Target NinG: MKRITQREALDLGLTRFYTGKKCIHGHDSERYTLSGECVQCNNERARRQAKLRSEKMKAARMAREAA

Starting antibody Fv, numbered sequentially along each chain: VH: QVQLVQSGAEVKKPGSSVKVSCKASGGSFNNLVLGWVRQAPGQGLEWVGSVFMIRGTTNYARKFQGRVTITADKSSNIAYMELTSLRFEDTAVYYCARVFTSIDKSTGALIPQPIVVWGQGTTVTVSS VL: QSALTQPPSASGSPGQSVTISCTGTYNDDDFSDEYSWYQQHAGKVPKLMIFENNPRISGVPDRFSGSKSGNTASLTVSGLQAEDEADYYCSSSPVLLQQLVFGGGTKLTVL

The predicted pose of the binder on its target:
């Protein structure tokens, strides 16, 4: 991936940038221009949140069925 | 600190035209895309179109094709939106917007989202 | 703008969670996989909350989360607060048209 800074990405109006350095969690990943967050970190968080929502919906269905 | 400053409110008669300006400042812009979004009273957001400032390339929503013209002065970072043959239903707040871009990896197409900065809006009232 | 369908309203009490859906019509072959969410308080300009389906803009509280499953994007507001009362719009871009399309908007009421 071509290295650009967050400032350069802001000037270009691009949604992502790449520093060439790993994030604090060890990912070699692009970052979001508008938050600075590592894309891989966000993807892992999104997967975790989706799993929690699925577990809550399953529990709610089971509770309704037991009533 | 990017800022979008729009021209003032307009009152127009049916059948006339309106031209709204939008100046982008507070940043260095290499790929500036300015878009226009309108919102009629009590209604939702509606995309009008955009201009890629450095090329003057425009893209218009189908609903406005033939009535809208978006132009660019790239040296001053000012875009203009002109809407002709005004009708009562064109009464709305017209927002200028800085649109970021991503590149669709499968097609190479420029994806004009998200809208990151909004202007203050220009109220256009069409009244007889 | 019937191409992205949102419920016209949603409501919840403080502390509850509310989910607002945004569904593309037909098969979503024409839309990019990327959805954005905007918040608009009454009388204010809209502001970007969520882009690329789930990342938040800097300064947006983490009780706001976005997700996508199939052709439906969702915005979830957990721990609902009075200031969350606003209109919420999703948007996406038809790949072939390279334009933005907005959903019809959802008025979120905090009871």

All structures and binding outcomes here were predicted by computation, and none was measured.

## Variant 1: heavy F100Y

With heavy F100Y adopted, the target was predicted to be held more weakly. In CDR-H3 of the starting design, heavy F100 lay against target L10, G13, L14, T15 and L34. Tyrosine kept most of this patch but lost target L10. The added hydroxyl may have been a poor fit among the leucines, shifting the ring. The starting design remained the current lead.

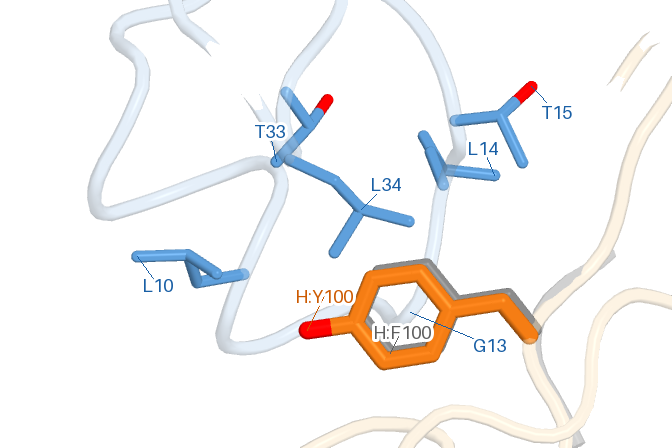
Heavy F100Y near target L10, L14, T15 and L34, with the old side chain in gray, the new one in orange and target residues in blue. Dashes in these pictures mark polar contacts in a single prediction; the discussion ignores those that don't recur across predictions.

## Variant 2: light S58R

It seemed that light S58R left predicted affinity about where it was. Light S58, in CDR-L2, formed a hydrogen bond between its own backbone and that of target L34. Arginine preserved this and added a bond to the backbone of target S35. The cost of ordering and desolvating a long, charged side chain may have offset the gain. The replacement was not kept.

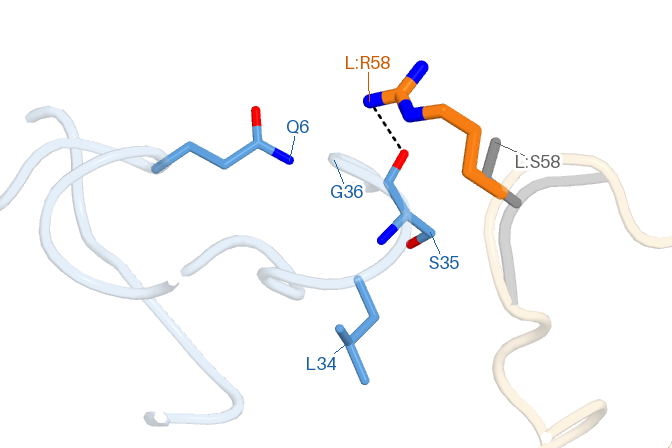
Light S58R beside target Q6, L34, S35 and G36.

## Variant 3: heavy T101K + heavy A109K

The modelled grip of the heavy T101K + heavy A109K variant on the target tightened. Both positions lay in CDR-H3. Heavy K101 made the same main-chain hydrogen bonds to target G13 and T15 as the threonine had, and heavy position 109 had no lasting contact before or after. The contacts therefore did not explain the gain, and neither lysine could be credited alone. The pair was carried forward as the current lead.

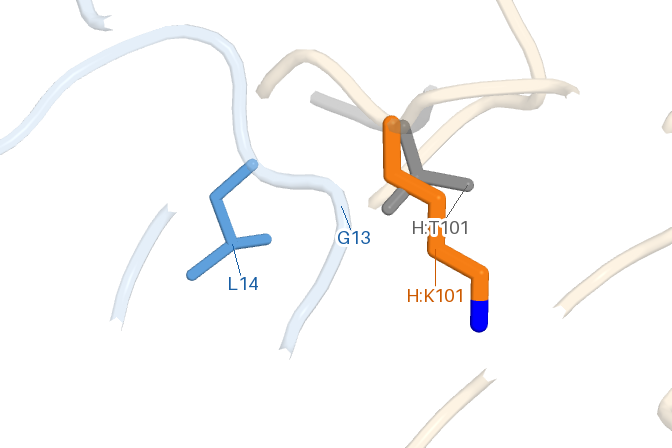
Heavy T101K alongside target G13 and L14.

## Variant 4: heavy L110W

Status of heavy L110W: predicted affinity roughly retained from the current lead. The leucine in CDR-H3 had only grazed target L14, whereas tryptophan rested against it. A broader hydrophobic contact at what appeared to be the rim of the interface seemed to add little. Heavy L110 stayed.

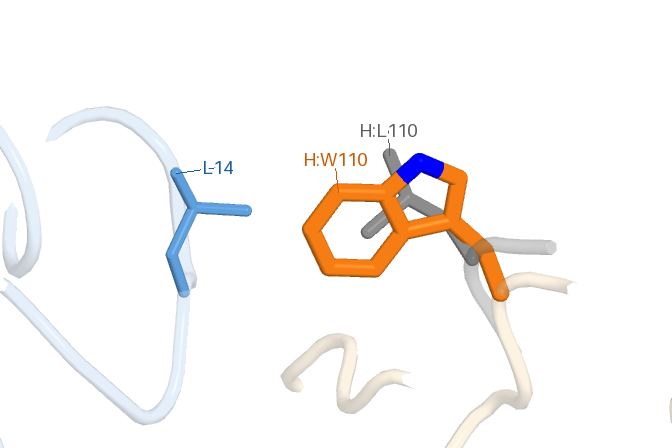
Heavy L110W next to target L14.

## Variant 5: heavy S28G + heavy F29H

Heavy S28G + heavy F29H likely left complex formation unaffected, according to the prediction. Both original CDR-H1 residues had brushed target D11. Heavy G28 now hydrogen-bonded to it through the backbone, while heavy H29 made no stable contact and heavy N30 lost its main-chain bond to the same aspartate. The loop may simply have traded one attachment for another. Neither replacement was kept.

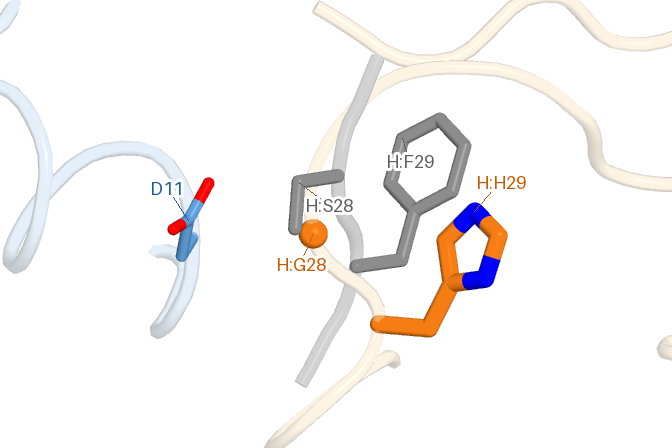
Heavy S28G + heavy F29H near target D11.

## Variant 6: heavy F29K + light E52H

With heavy F29K + light E52H in place, the target was expected to be held far more weakly. Light E52, in CDR-L2, had made a hydrogen bond to target T15 and a salt bridge to target R16. Histidine, lacking the negative charge, gave up both and leaned on target Y32.

Heavy K29 lost the phenylalanine's faint contact with target D11. Heavy S28 settled against that aspartate, but heavy N30 lost its backbone bond there. The broken salt bridge was a plausible cause of the drop, although this variant could not separate the replacements. Both were discarded.

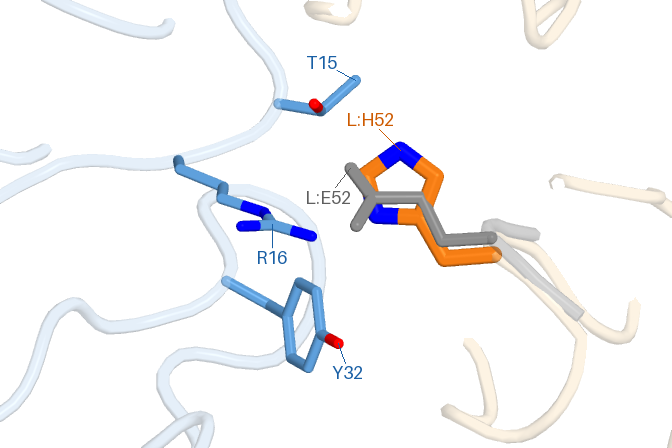
Light E52H among target T15, R16 and Y32.

## Variant 7: heavy S28R + light F51Y

Heavy S28R + light F51Y appeared to leave computed affinity about level. Where serine had hardly reached target D11, heavy R28 lay against it and formed a salt bridge. At light framework position 51, tyrosine preserved the ring's contacts with target Y32 and L34, reached target T15 and hydrogen-bonded to the backbone of target L34.

Heavy K101 also gained a backbone bond to target T15, and light E52 met target Y32. These richer contacts did not account for the flat result. The current lead was unchanged.

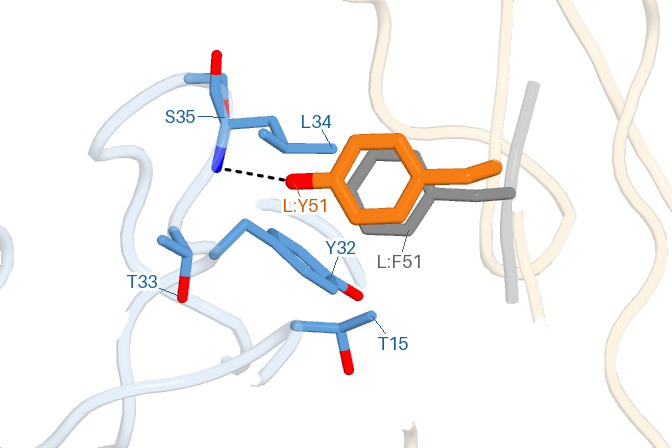
Light F51Y with target T15, Y32, L34 and S35.

## Variant 8: heavy V116L

Status of heavy V116L: predicted affinity diminished versus the current lead. Heavy V116, near the end of CDR-H3, had sat against target L34. Leucine, though larger, scarcely met that residue, and the backbone bond from heavy N30 to target D11 disappeared. Both side chains were hydrophobic, so the compact, beta-branched shape of valine was probably the better fit. Valine was retained.

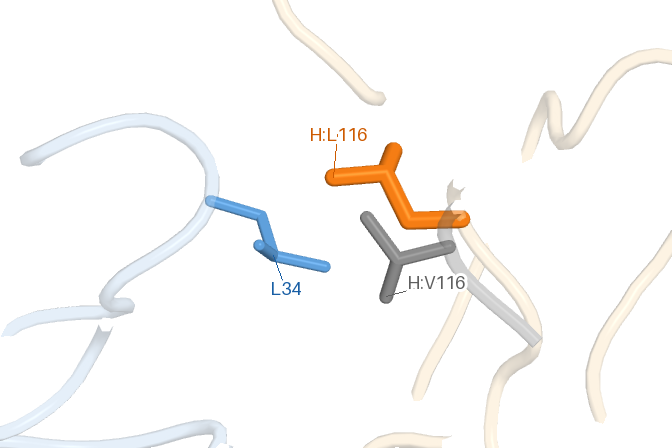
Heavy V116L beside target L34.

## Variant 9: light F51R

In the model, light F51R likely disfavored complex formation. Arginine still lay along target Y32 and L34 and added a hydrogen bond to target S35. Elsewhere, light E34 gained a salt bridge with target R16, and heavy K101 bonded to the backbone of target L12.

However, heavy F100 parted from target L10, heavy V116 parted from target L34, and heavy N30 lost its bond to target D11. Since tyrosine had been tolerated in variant 7, this position seemed to prefer an uncharged aromatic ring, with new polar bonds a poor exchange for hydrophobic packing. The replacement was dropped.

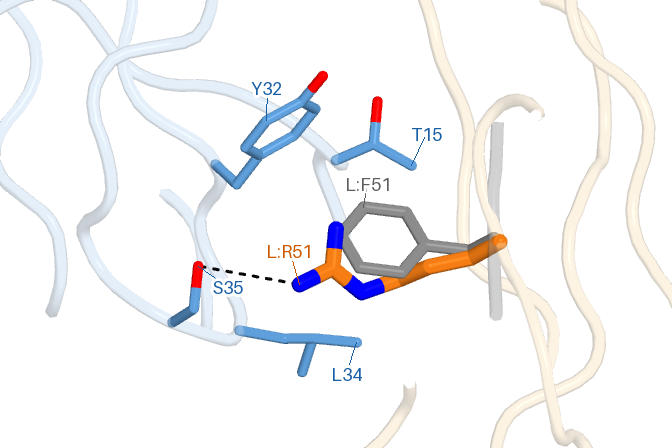
Light F51R among target T15, Y32, L34 and S35.

## Variant 10: light P55V

The predicted grip of the light P55V variant neither tightened nor loosened appreciably. In CDR-L2, proline had contacted target Y32 and N42, and valine kept only the tyrosine. Light F51 gained contact with target T15 and light E52 with target Y32, while light R56 no longer sat near the like charge of target R45. These small shifts may have balanced out. Valine was not adopted.

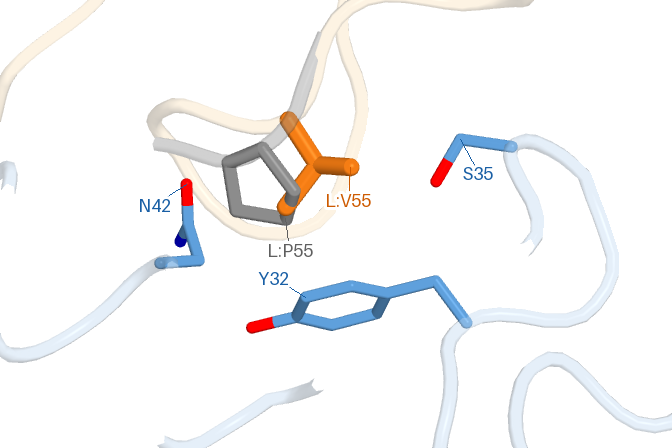
Light P55V near target Y32, S35 and N42.

## Variant 11: light P55W

Adopting light P55W was predicted to weaken the hold on the target. Tryptophan kept the contacts with target Y32 and N42, extended to target S35 and hydrogen-bonded to target E37. Light F51 reached target T15, and heavy K101 bonded to the backbone of target L12.

As in variant 9, though, heavy F100 lost target L10, heavy V116 lost target L34, and heavy N30 lost its bond to target D11. The bulky indole may have won local contacts by prying the heavy chain out of position. It was not kept.

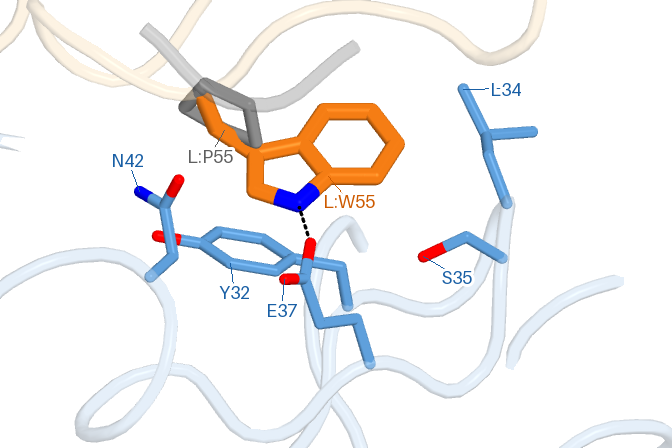
Light P55W with target Y32, S35, E37 and N42.

## Variant 12: light P55A

It seemed that light P55A left predicted affinity higher. Alanine stayed against target Y32 and gave up target N42, while light F51 gained contact with target T15. Valine had done much the same without benefit, so the contacts alone did not explain the difference. With tryptophan unfavorable and valine level with proline, the series suggested that a small side chain let CDR-L2 seat more comfortably. Light P55A joined the current lead.

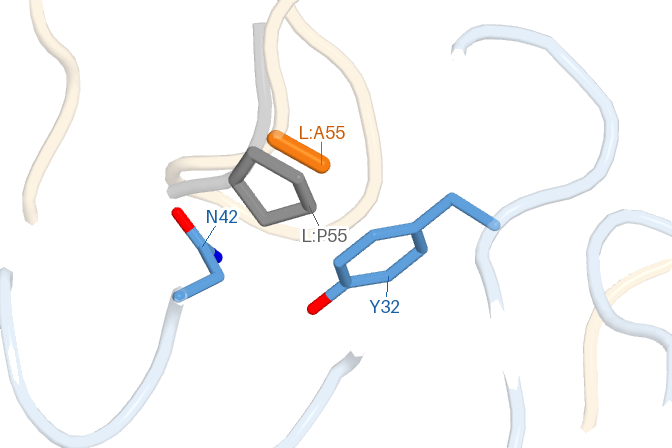
Light P55A beside target Y32 and N42.

## Variant 13: heavy S28G

The computed grip of the heavy S28G variant stayed about the same. In the current lead, heavy S28 rested on target D11, and glycine reduced this to a glancing contact. Together with variants 5 and 7, the result suggested that this side chain contributed little. Serine stayed.

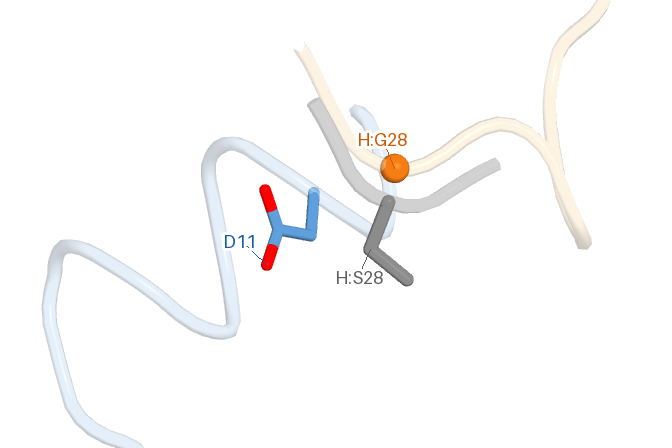
Heavy S28G next to target D11.

## Variant 14: light E52H

Status of light E52H: modelled affinity diminished versus the current lead. Histidine kept the contact with target Y32 and hydrogen-bonded to it, but forfeited the bond to target T15 and the salt bridge to target R16. Light F51 also lost target T15.

Light E34 formed its own salt bridge with target R16, and heavy K105 no longer lay near that like charge, yet this apparently did not compensate. Tested alone, the replacement pointed to the value of a carboxylate at this exact spot. The larger drop in variant 6 could have reflected heavy F29K or the different background. Glutamate was retained.

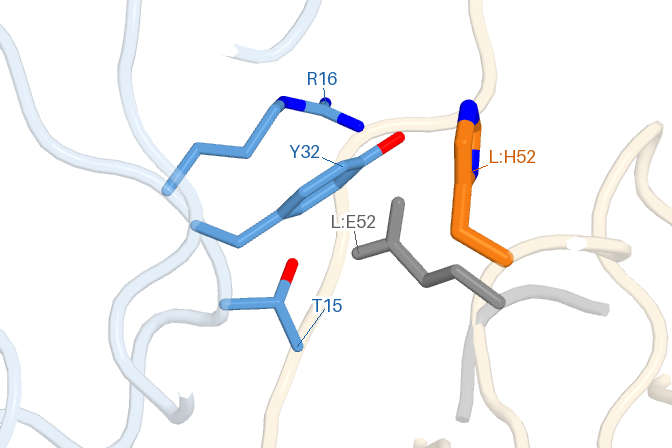
Light E52H with target T15, R16 and Y32.

## Variant 15: light I57P

Light I57P likely favored complex formation, by prediction. The isoleucine in CDR-L2 had pressed against target L34, whereas proline only skimmed target L34 and S35. Its neighbor, light S58, gained a further hydrogen bond to the backbone of target L34. Proline restricts backbone rotation and may have held the loop in a shape suited to that pairing. The replacement was carried forward.

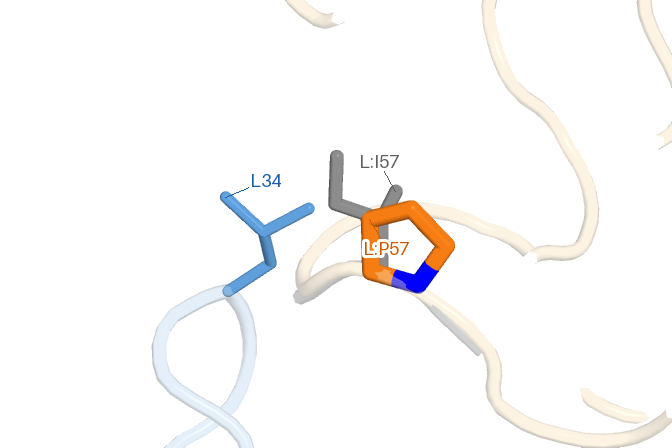
Light I57P beside target L34.

## Final design

The best design combined heavy T101K + heavy A109K + light P55A + light I57P. It was predicted to bind far better than the start, with a confidently modelled interface.

Final sequences: VH: QVQLVQSGAEVKKPGSSVKVSCKASGGSFNNLVLGWVRQAPGQGLEWVGSVFMIRGTTNYARKFQGRVTITADKSSNIAYMELTSLRFEDTAVYYCARVFKSIDKSTGKLIPQPIVVWGQGTTVTVSS VL: QSALTQPPSASGSPGQSVTISCTGTYNDDDFSDEYSWYQQHAGKVPKLMIFENNARPSGVPDRFSGSKSGNTASLTVSGLQAEDEADYYCSSSPVLLQQLVFGGGTKLTVL

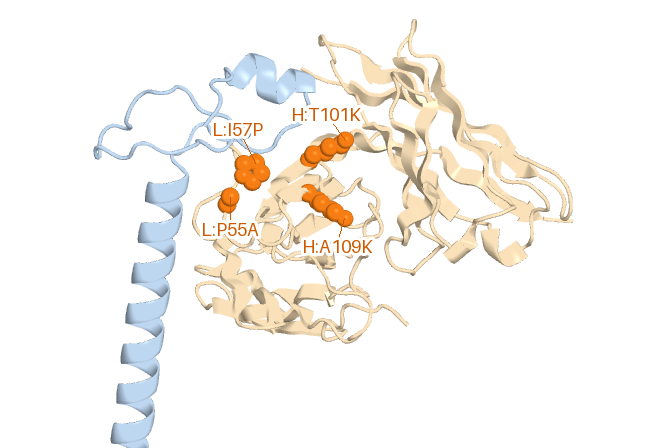
The whole final complex, with the target in pale blue, the binder in pale orange and side chains that differ from the start as orange spheres.

## What the predictions favored for NinG

The predictions favored a closely fitted hydrophobic group around target L34: phenylalanine at heavy 100, which also reached target L10 and L14, valine at heavy 116, and an aromatic ring at light 51 against target Y32. Beside it, they favored glutamate at light 52 to engage target T15 and R16.

Backbone hydrogen bonds tied heavy 101 to target G13 and T15, and light 58 to target L34. Heavy R98 bonded to the backbone of target L10 and D11, and light N54 to target N42, though neither was varied. CDR-L2 fared best with a small alanine at light 55 and proline at light 57. Lysines at heavy 101 and 109 helped as a pair, for reasons the contacts left open.

The predictions argued against a hydroxyl on the ring at heavy 100, leucine at heavy 116, arginine at light 51, loss of the acid at light 52 and a bulky ring at light 55. Extra contacts from heavy 28, heavy 110 or an arginine at light 58 brought no clear gain, and preserving the central packing appeared to matter more than adding bonds around it.